# Nanobody edits against a bacterial HIT domain-containing protein

Target, a bacterial HIT domain-containing protein: MQNVIYKDRDIYIEKQESQIPWLKIFTTEPYKELGDLPKELRVRLWDIYDIVESEMKSYYKPTKINMASFANIVSRVHIHVMARFEDDSHYPNPMWGEKLREATIELPDDKEFFERLVKALNS

Starting nanobody, numbered sequentially along the chain: QVQLVEYGGGSVQAGGYLRLSCVASGSDLSNYNMGWYRQAPGKERELVASIFPGGFAEYADSVKGRFTISRDNAKNTVYLQMNSLKPEDTAVYYCAASLLVSGPPDYWGQGTQVTVSS

Modelled complex:
């Protein structure tokens, strides 16, 4: 709900507060499982993921992009997309795993990133 | 210097209609969420309608079916068509632009008065 960056009929994207760049892509209508998505929505969701991954890579230049779908707590389909750095707090562990270090990651302005991302999503 | 200027306010009888427009200058706001807010005397400013860059629109329950928000990105302009107006719709209407959907808008217009008489 908070920090929604982009929304259309099919999907919306939230910012997750974190030391790393972290977005969540939700289907606008709730679905329990990825397999429950209509075929056209499933294709759209992957197209959106591709754009988010590409924009995160070009802007933040991370070591790796992580993608995950759990939905145990917020029980509706959403995809996490995270820009990971070798010196982030958890690397190489997933962000849900054991924290390995105290870290502060110097990142460029996220408002500029959001403007680029929304432009790409609308093109 | 981004500026938002509202047009189209005025006085109408209940059951009438008005069309508001909001013209943006100083930057292309095609990628922004655009919204209309209103503030009646003695009340807090409330969201009436919003429209996302892709054209998806959301409405307050009090105006659903009566108001329609739309945008023309080529003119950097957003519209609010207000039909079946009620005295309760009397307020100053403000245009707003936000990069993030939630949270406070980045830019506000100066507002335009809409008065609906019974």

Nothing was tested at the bench; all structures and effects on binding were computed.

## CDR3 beside the target's helix

In the first round, L99F gave a predicted interface about equal to that of the baseline, the best design so far. The binder's Leu99 had packed against the target's Lys111 and Glu115. Phenylalanine kept Glu115 and traded Lys111 for Phe114, apparently an even exchange, and was not kept.

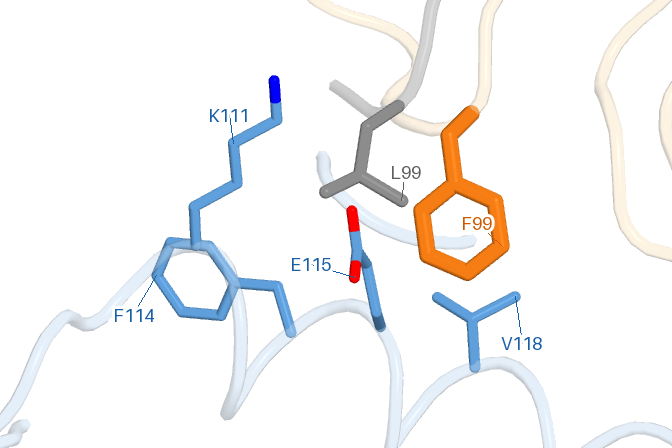
L99F near target Lys111, Phe114 and Glu115, with the old side chain gray, the new one orange and target residues blue. These views use one predicted model apiece and draw its polar contacts as dashes; only those that persist from model to model count as bonds in the text.

## The CDR2 face

When F56R was introduced, predicted binding weakened. The binder's Phe56 had rested on the target's Lys7, Asp8 and Arg9, whereas the arginine variant could not be placed reliably. Losing a flat ring and adding positive charge beside two basic residues may both have hurt. Phe56 stayed.

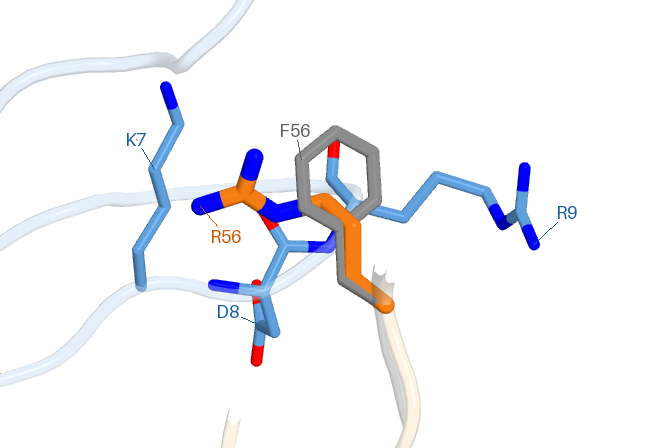
F56R laid onto the earlier design's pose, beside target Lys7, Asp8 and Arg9.

Under G54R, modelled binding was far better, and this became the baseline. Gly54 in CDR2 had only grazed the target's Asn122, while arginine packed against Asp8. Elsewhere, binder Ser102 gained packing on target Val4, and binder Phe56 lost it on Lys7. Reaching an acidic residue with a long, positive side chain plausibly outweighed the nearby like charge of target Arg44.

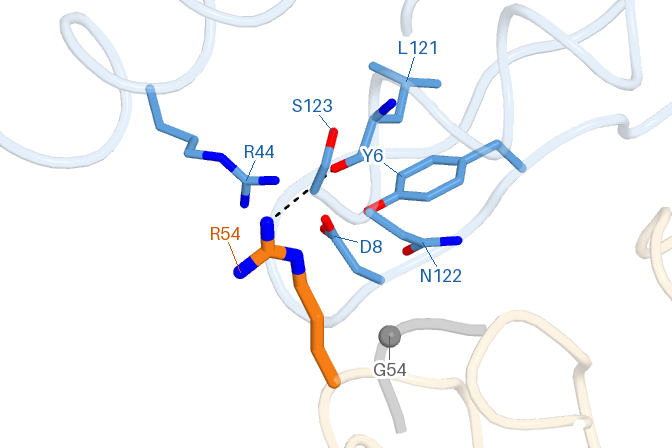
G54R with target residues including Asp8, Arg44 and Asn122.

Following F52L, the target was predicted to be bound far worse than by the baseline. The binder's Phe52 had packed on target Lys7, and with leucine no dependable pose emerged. A broad ring probably supported the lysine's hydrocarbon stem better than a smaller, branched group could. The edit was dropped.

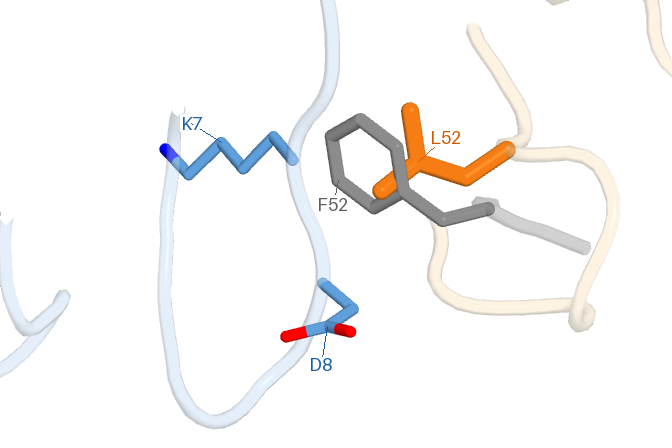
F52L beside target Lys7 and Asp8.

E58V was likely a large setback and was also discarded. The binder's Glu58 had formed a salt bridge with that same Lys7. Valine is short and uncharged, and the variant's placement was uncertain, suggesting that the lysine's charged tip needed a partner.

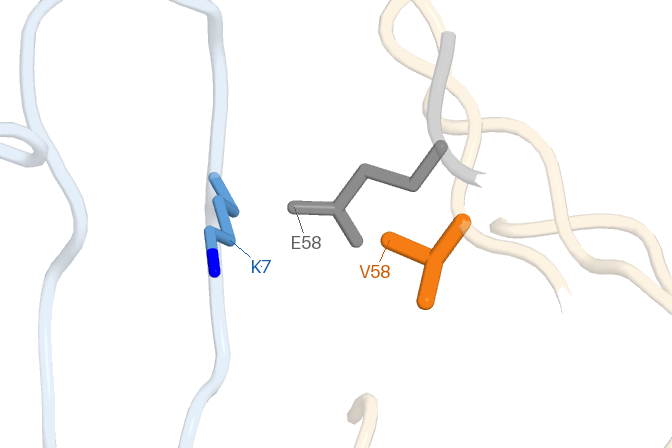
E58V beside target Lys7.

## CDR3 between strand and helix

The L100S change seemed to hurt predicted binding badly. The binder's Leu100 had touched both Ile5 on the target's strand and Phe114 on its helix. Small, polar serine yielded no trustworthy complex, probably because it could not cover this hydrophobic patch. Leucine was retained.

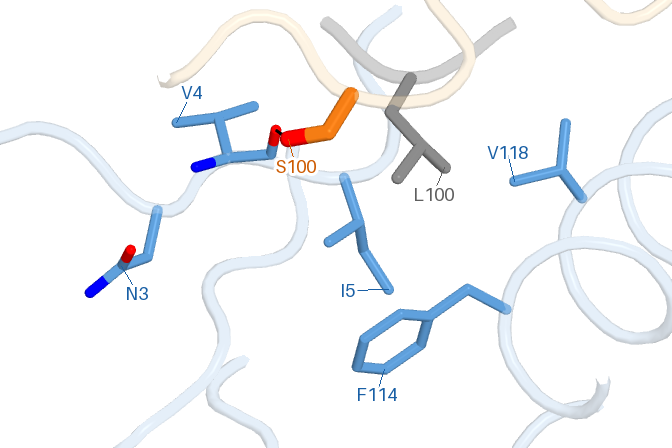
L100S with target residues including Ile5 and Phe114.

With L100Y, the computed interface was also far worse than the baseline's. Tyrosine offered more bulk than the leucine lying against target Ile5 and Phe114, but no reliable pose was found, and it was set aside. Together, the two edits suggested a site suited to a medium-sized, nonpolar side chain.

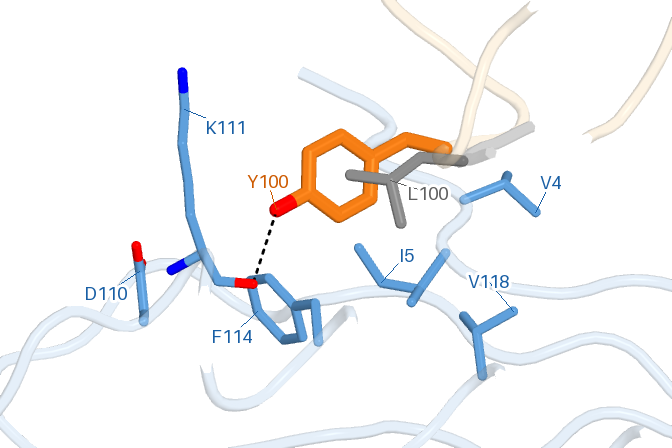
L100Y with target residues including Ile5, Lys111 and Phe114.

## CDR1 at the end of the helix

When N31Y was introduced, predicted binding stayed about the same. In this baseline, binder Asn31 only brushed the target's Val118, Lys119 and Asn122. Tyrosine packed against the latter two, but the closer contact brought no evident benefit, so asparagine stayed.

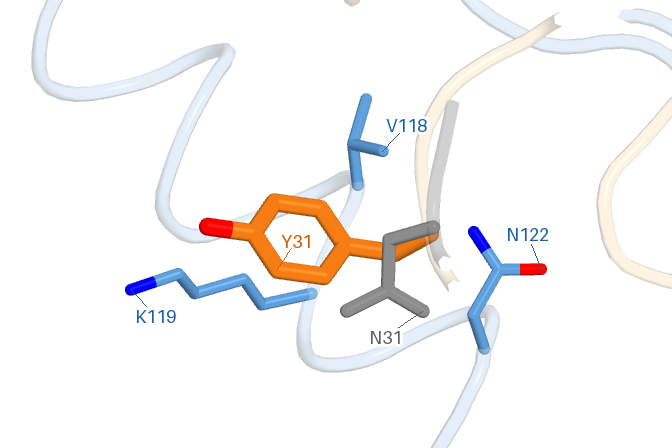
N31Y near target Val118, Lys119 and Asn122.

## CDR3 along the N-terminal segment

Under V101Y, modelled binding was worse. The binder's Val101 had packed along target Val4, Ile5, Tyr6 and Lys7, making backbone-to-backbone hydrogen bonds with Val4 and Ile5. Tyrosine lost the bond to Val4 and the packing on Ile5, although binder Phe52 gained contact with target Asp8. Compact, beta-branched valine favors an extended backbone and may have suited this pairing better. It was retained.

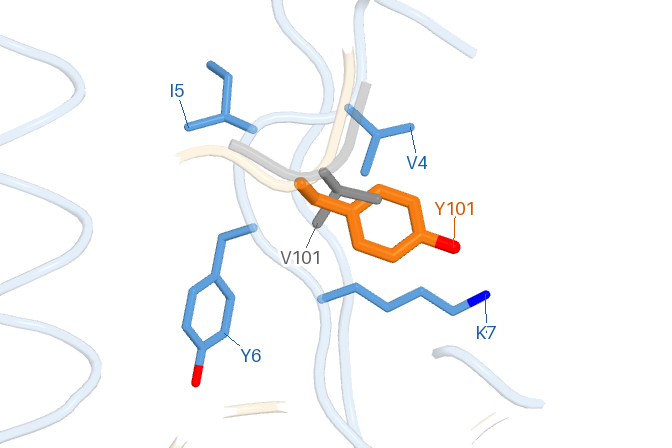
V101Y along target Val4, Ile5, Tyr6 and Lys7.

Following S102I, the target was expected to be bound far worse than by the baseline. The binder's Ser102 had hydrogen-bonded to the backbone of target Met1, Asn3 and Val4, paired its own backbone with Val4, and packed along Gln2 to Val4. The isoleucine variant had no convincing pose and was dropped. Removing the hydroxyl and adding bulk probably disrupted this close, polar fit.

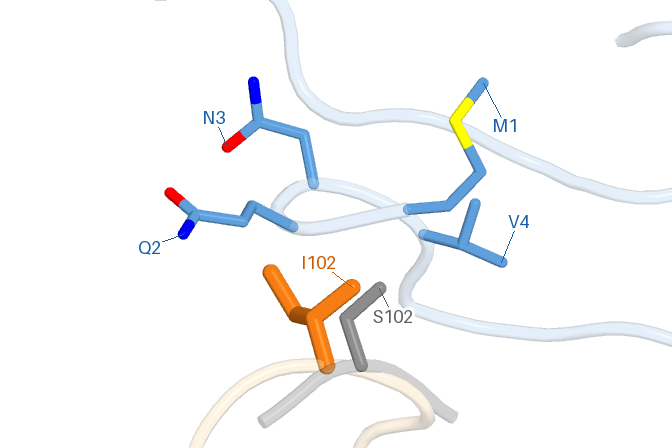
S102I beside target Met1, Gln2, Asn3 and Val4.

## The CDR2 turn

P53A was likely an improvement, and it joined G54R in the baseline. The binder's Pro53 had packed on target Asn122, which alanine scarcely reached. The contacts did not explain the gain, though removing proline's ring may have let the loop settle more comfortably.

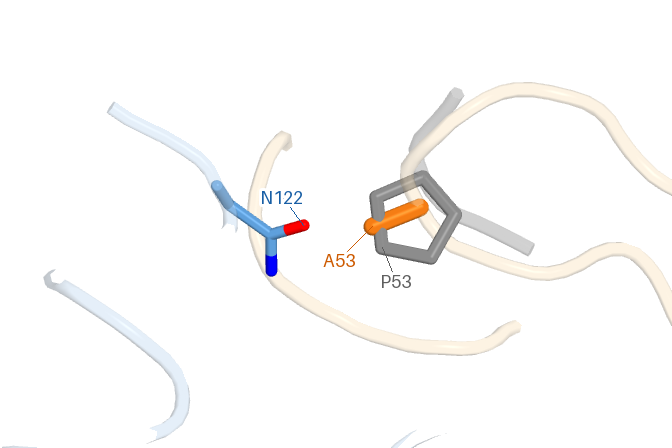
P53A near target Asn122.

The G55D change seemed to help predicted binding and was carried forward too. Binder Gly55 had made no consistent contact, and aspartate only skimmed target Arg9. Elsewhere, binder Ala53 gained packing on target Tyr6 and a backbone-to-backbone hydrogen bond with Lys7, which proline's nitrogen could not have donated. Binder Asn31 packed on Asn122, while CDR3 lost hydrogen bonds to the backbone of target Met1, Asn3 and Ile5. The benefit may have come from reseating the loop, perhaps aided by negative charge near Arg9.

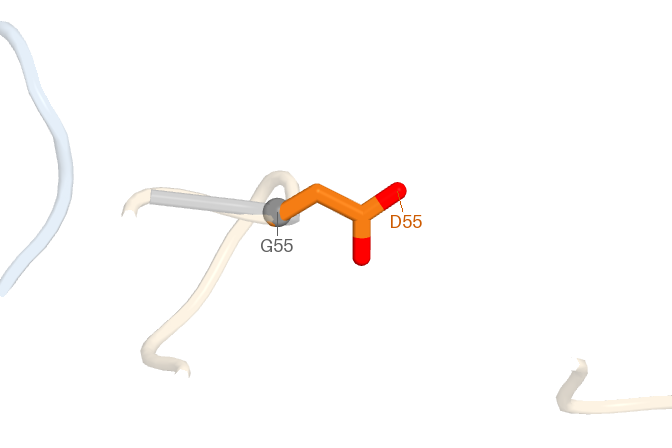
G55D, with no target residue close enough to be drawn.

## Helix and strand contacts of CDR3 and CDR2

With L99Y, the predicted interface was about equal to the baseline's. Binder Leu99 now packed only on target Glu115. Tyrosine kept that contact, hydrogen-bonded to the Glu115 backbone and reached Val118, yet earned no place in the design. As with phenylalanine, the position appeared to tolerate a ring without rewarding it.

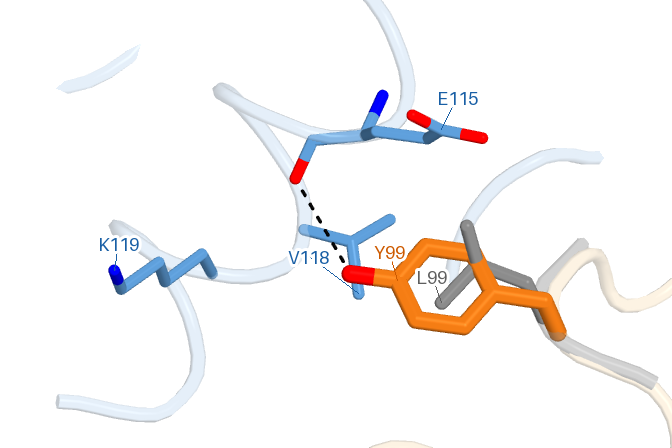
L99Y near target Glu115, Val118 and Lys119.

When A53H was introduced, predicted binding weakened sharply. Histidine preserved binder Ala53's packing on target Tyr6 and its backbone bond with Lys7, and added packing on Lys7 and a hydrogen bond to Asn122. Binder Arg54 even gained a salt bridge with target Asp8. These contacts did not account for the loss. Since alanine had also outperformed proline, space may have been tight here, and alanine stayed.

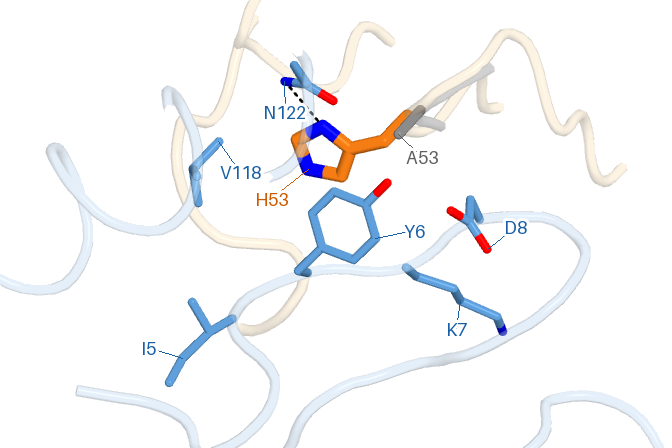
A53H with target residues including Tyr6, Lys7, Asp8 and Asn122.

Under F56Y, modelled binding was essentially unaffected, and the edit was not adopted. Binder Phe56 had by then packed on target Lys7, Asp8, Arg9 and Thr28, and tyrosine kept all but Thr28. Set beside the arginine result, this suggested that the ring mattered and the added hydroxyl did not.

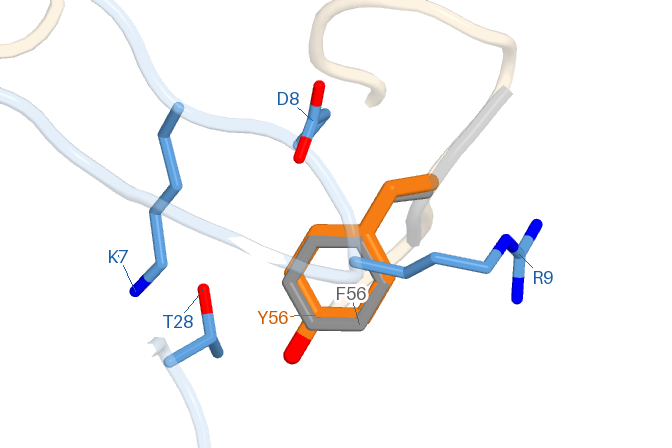
F56Y beside target Lys7, Asp8, Arg9 and Thr28.

## What the target wants from a binder

The best design combined P53A, G54R and G55D. It was predicted to bind far better than the starting nanobody, with a confidently modelled interface.

Final nanobody: QVQLVEYGGGSVQAGGYLRLSCVASGSDLSNYNMGWYRQAPGKERELVASIFARDFAEYADSVKGRFTISRDNAKNTVYLQMNSLKPEDTAVYYCAASLLVSGPPDYWGQGTQVTVSS

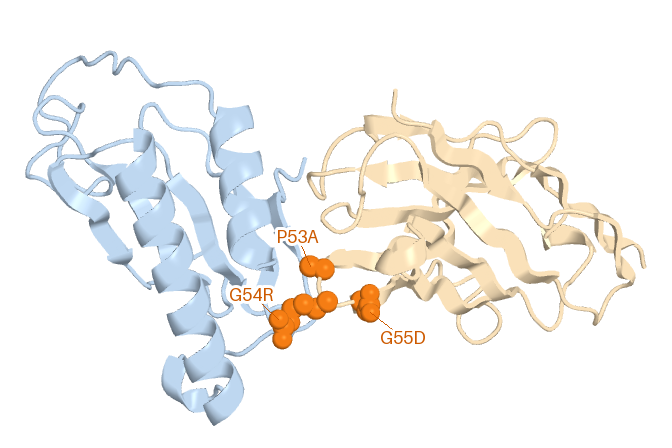
The whole final complex, with the target pale blue, the binder pale orange and side chains that differ from the start as orange spheres.

The predictions favored a binder that held the target's N-terminal segment with both CDR2 and CDR3. Target Lys7 was best served by an aromatic ring at binder position 52, an acidic partner at 58 and phenylalanine or tyrosine at 56. In the CDR2 turn, the preferred residues were small alanine at 53, arginine at 54 reaching target Asp8, and aspartate at 55, whose effect seemed largely indirect.

In CDR3, the predictions favored leucine at 100 against target Ile5 and Phe114, compact valine at 101 for backbone pairing with Val4, and small, polar serine at 102. Binder positions 31 and 99, facing the helix, accepted aromatic rings with no computed gain.

The edits to avoid, by these predictions, were those that removed the rings or the acid around target Lys7, made binder position 100 much smaller or larger, or added bulk at 53, 101 or 102. Extra contacts alone were a poor guide to a better design.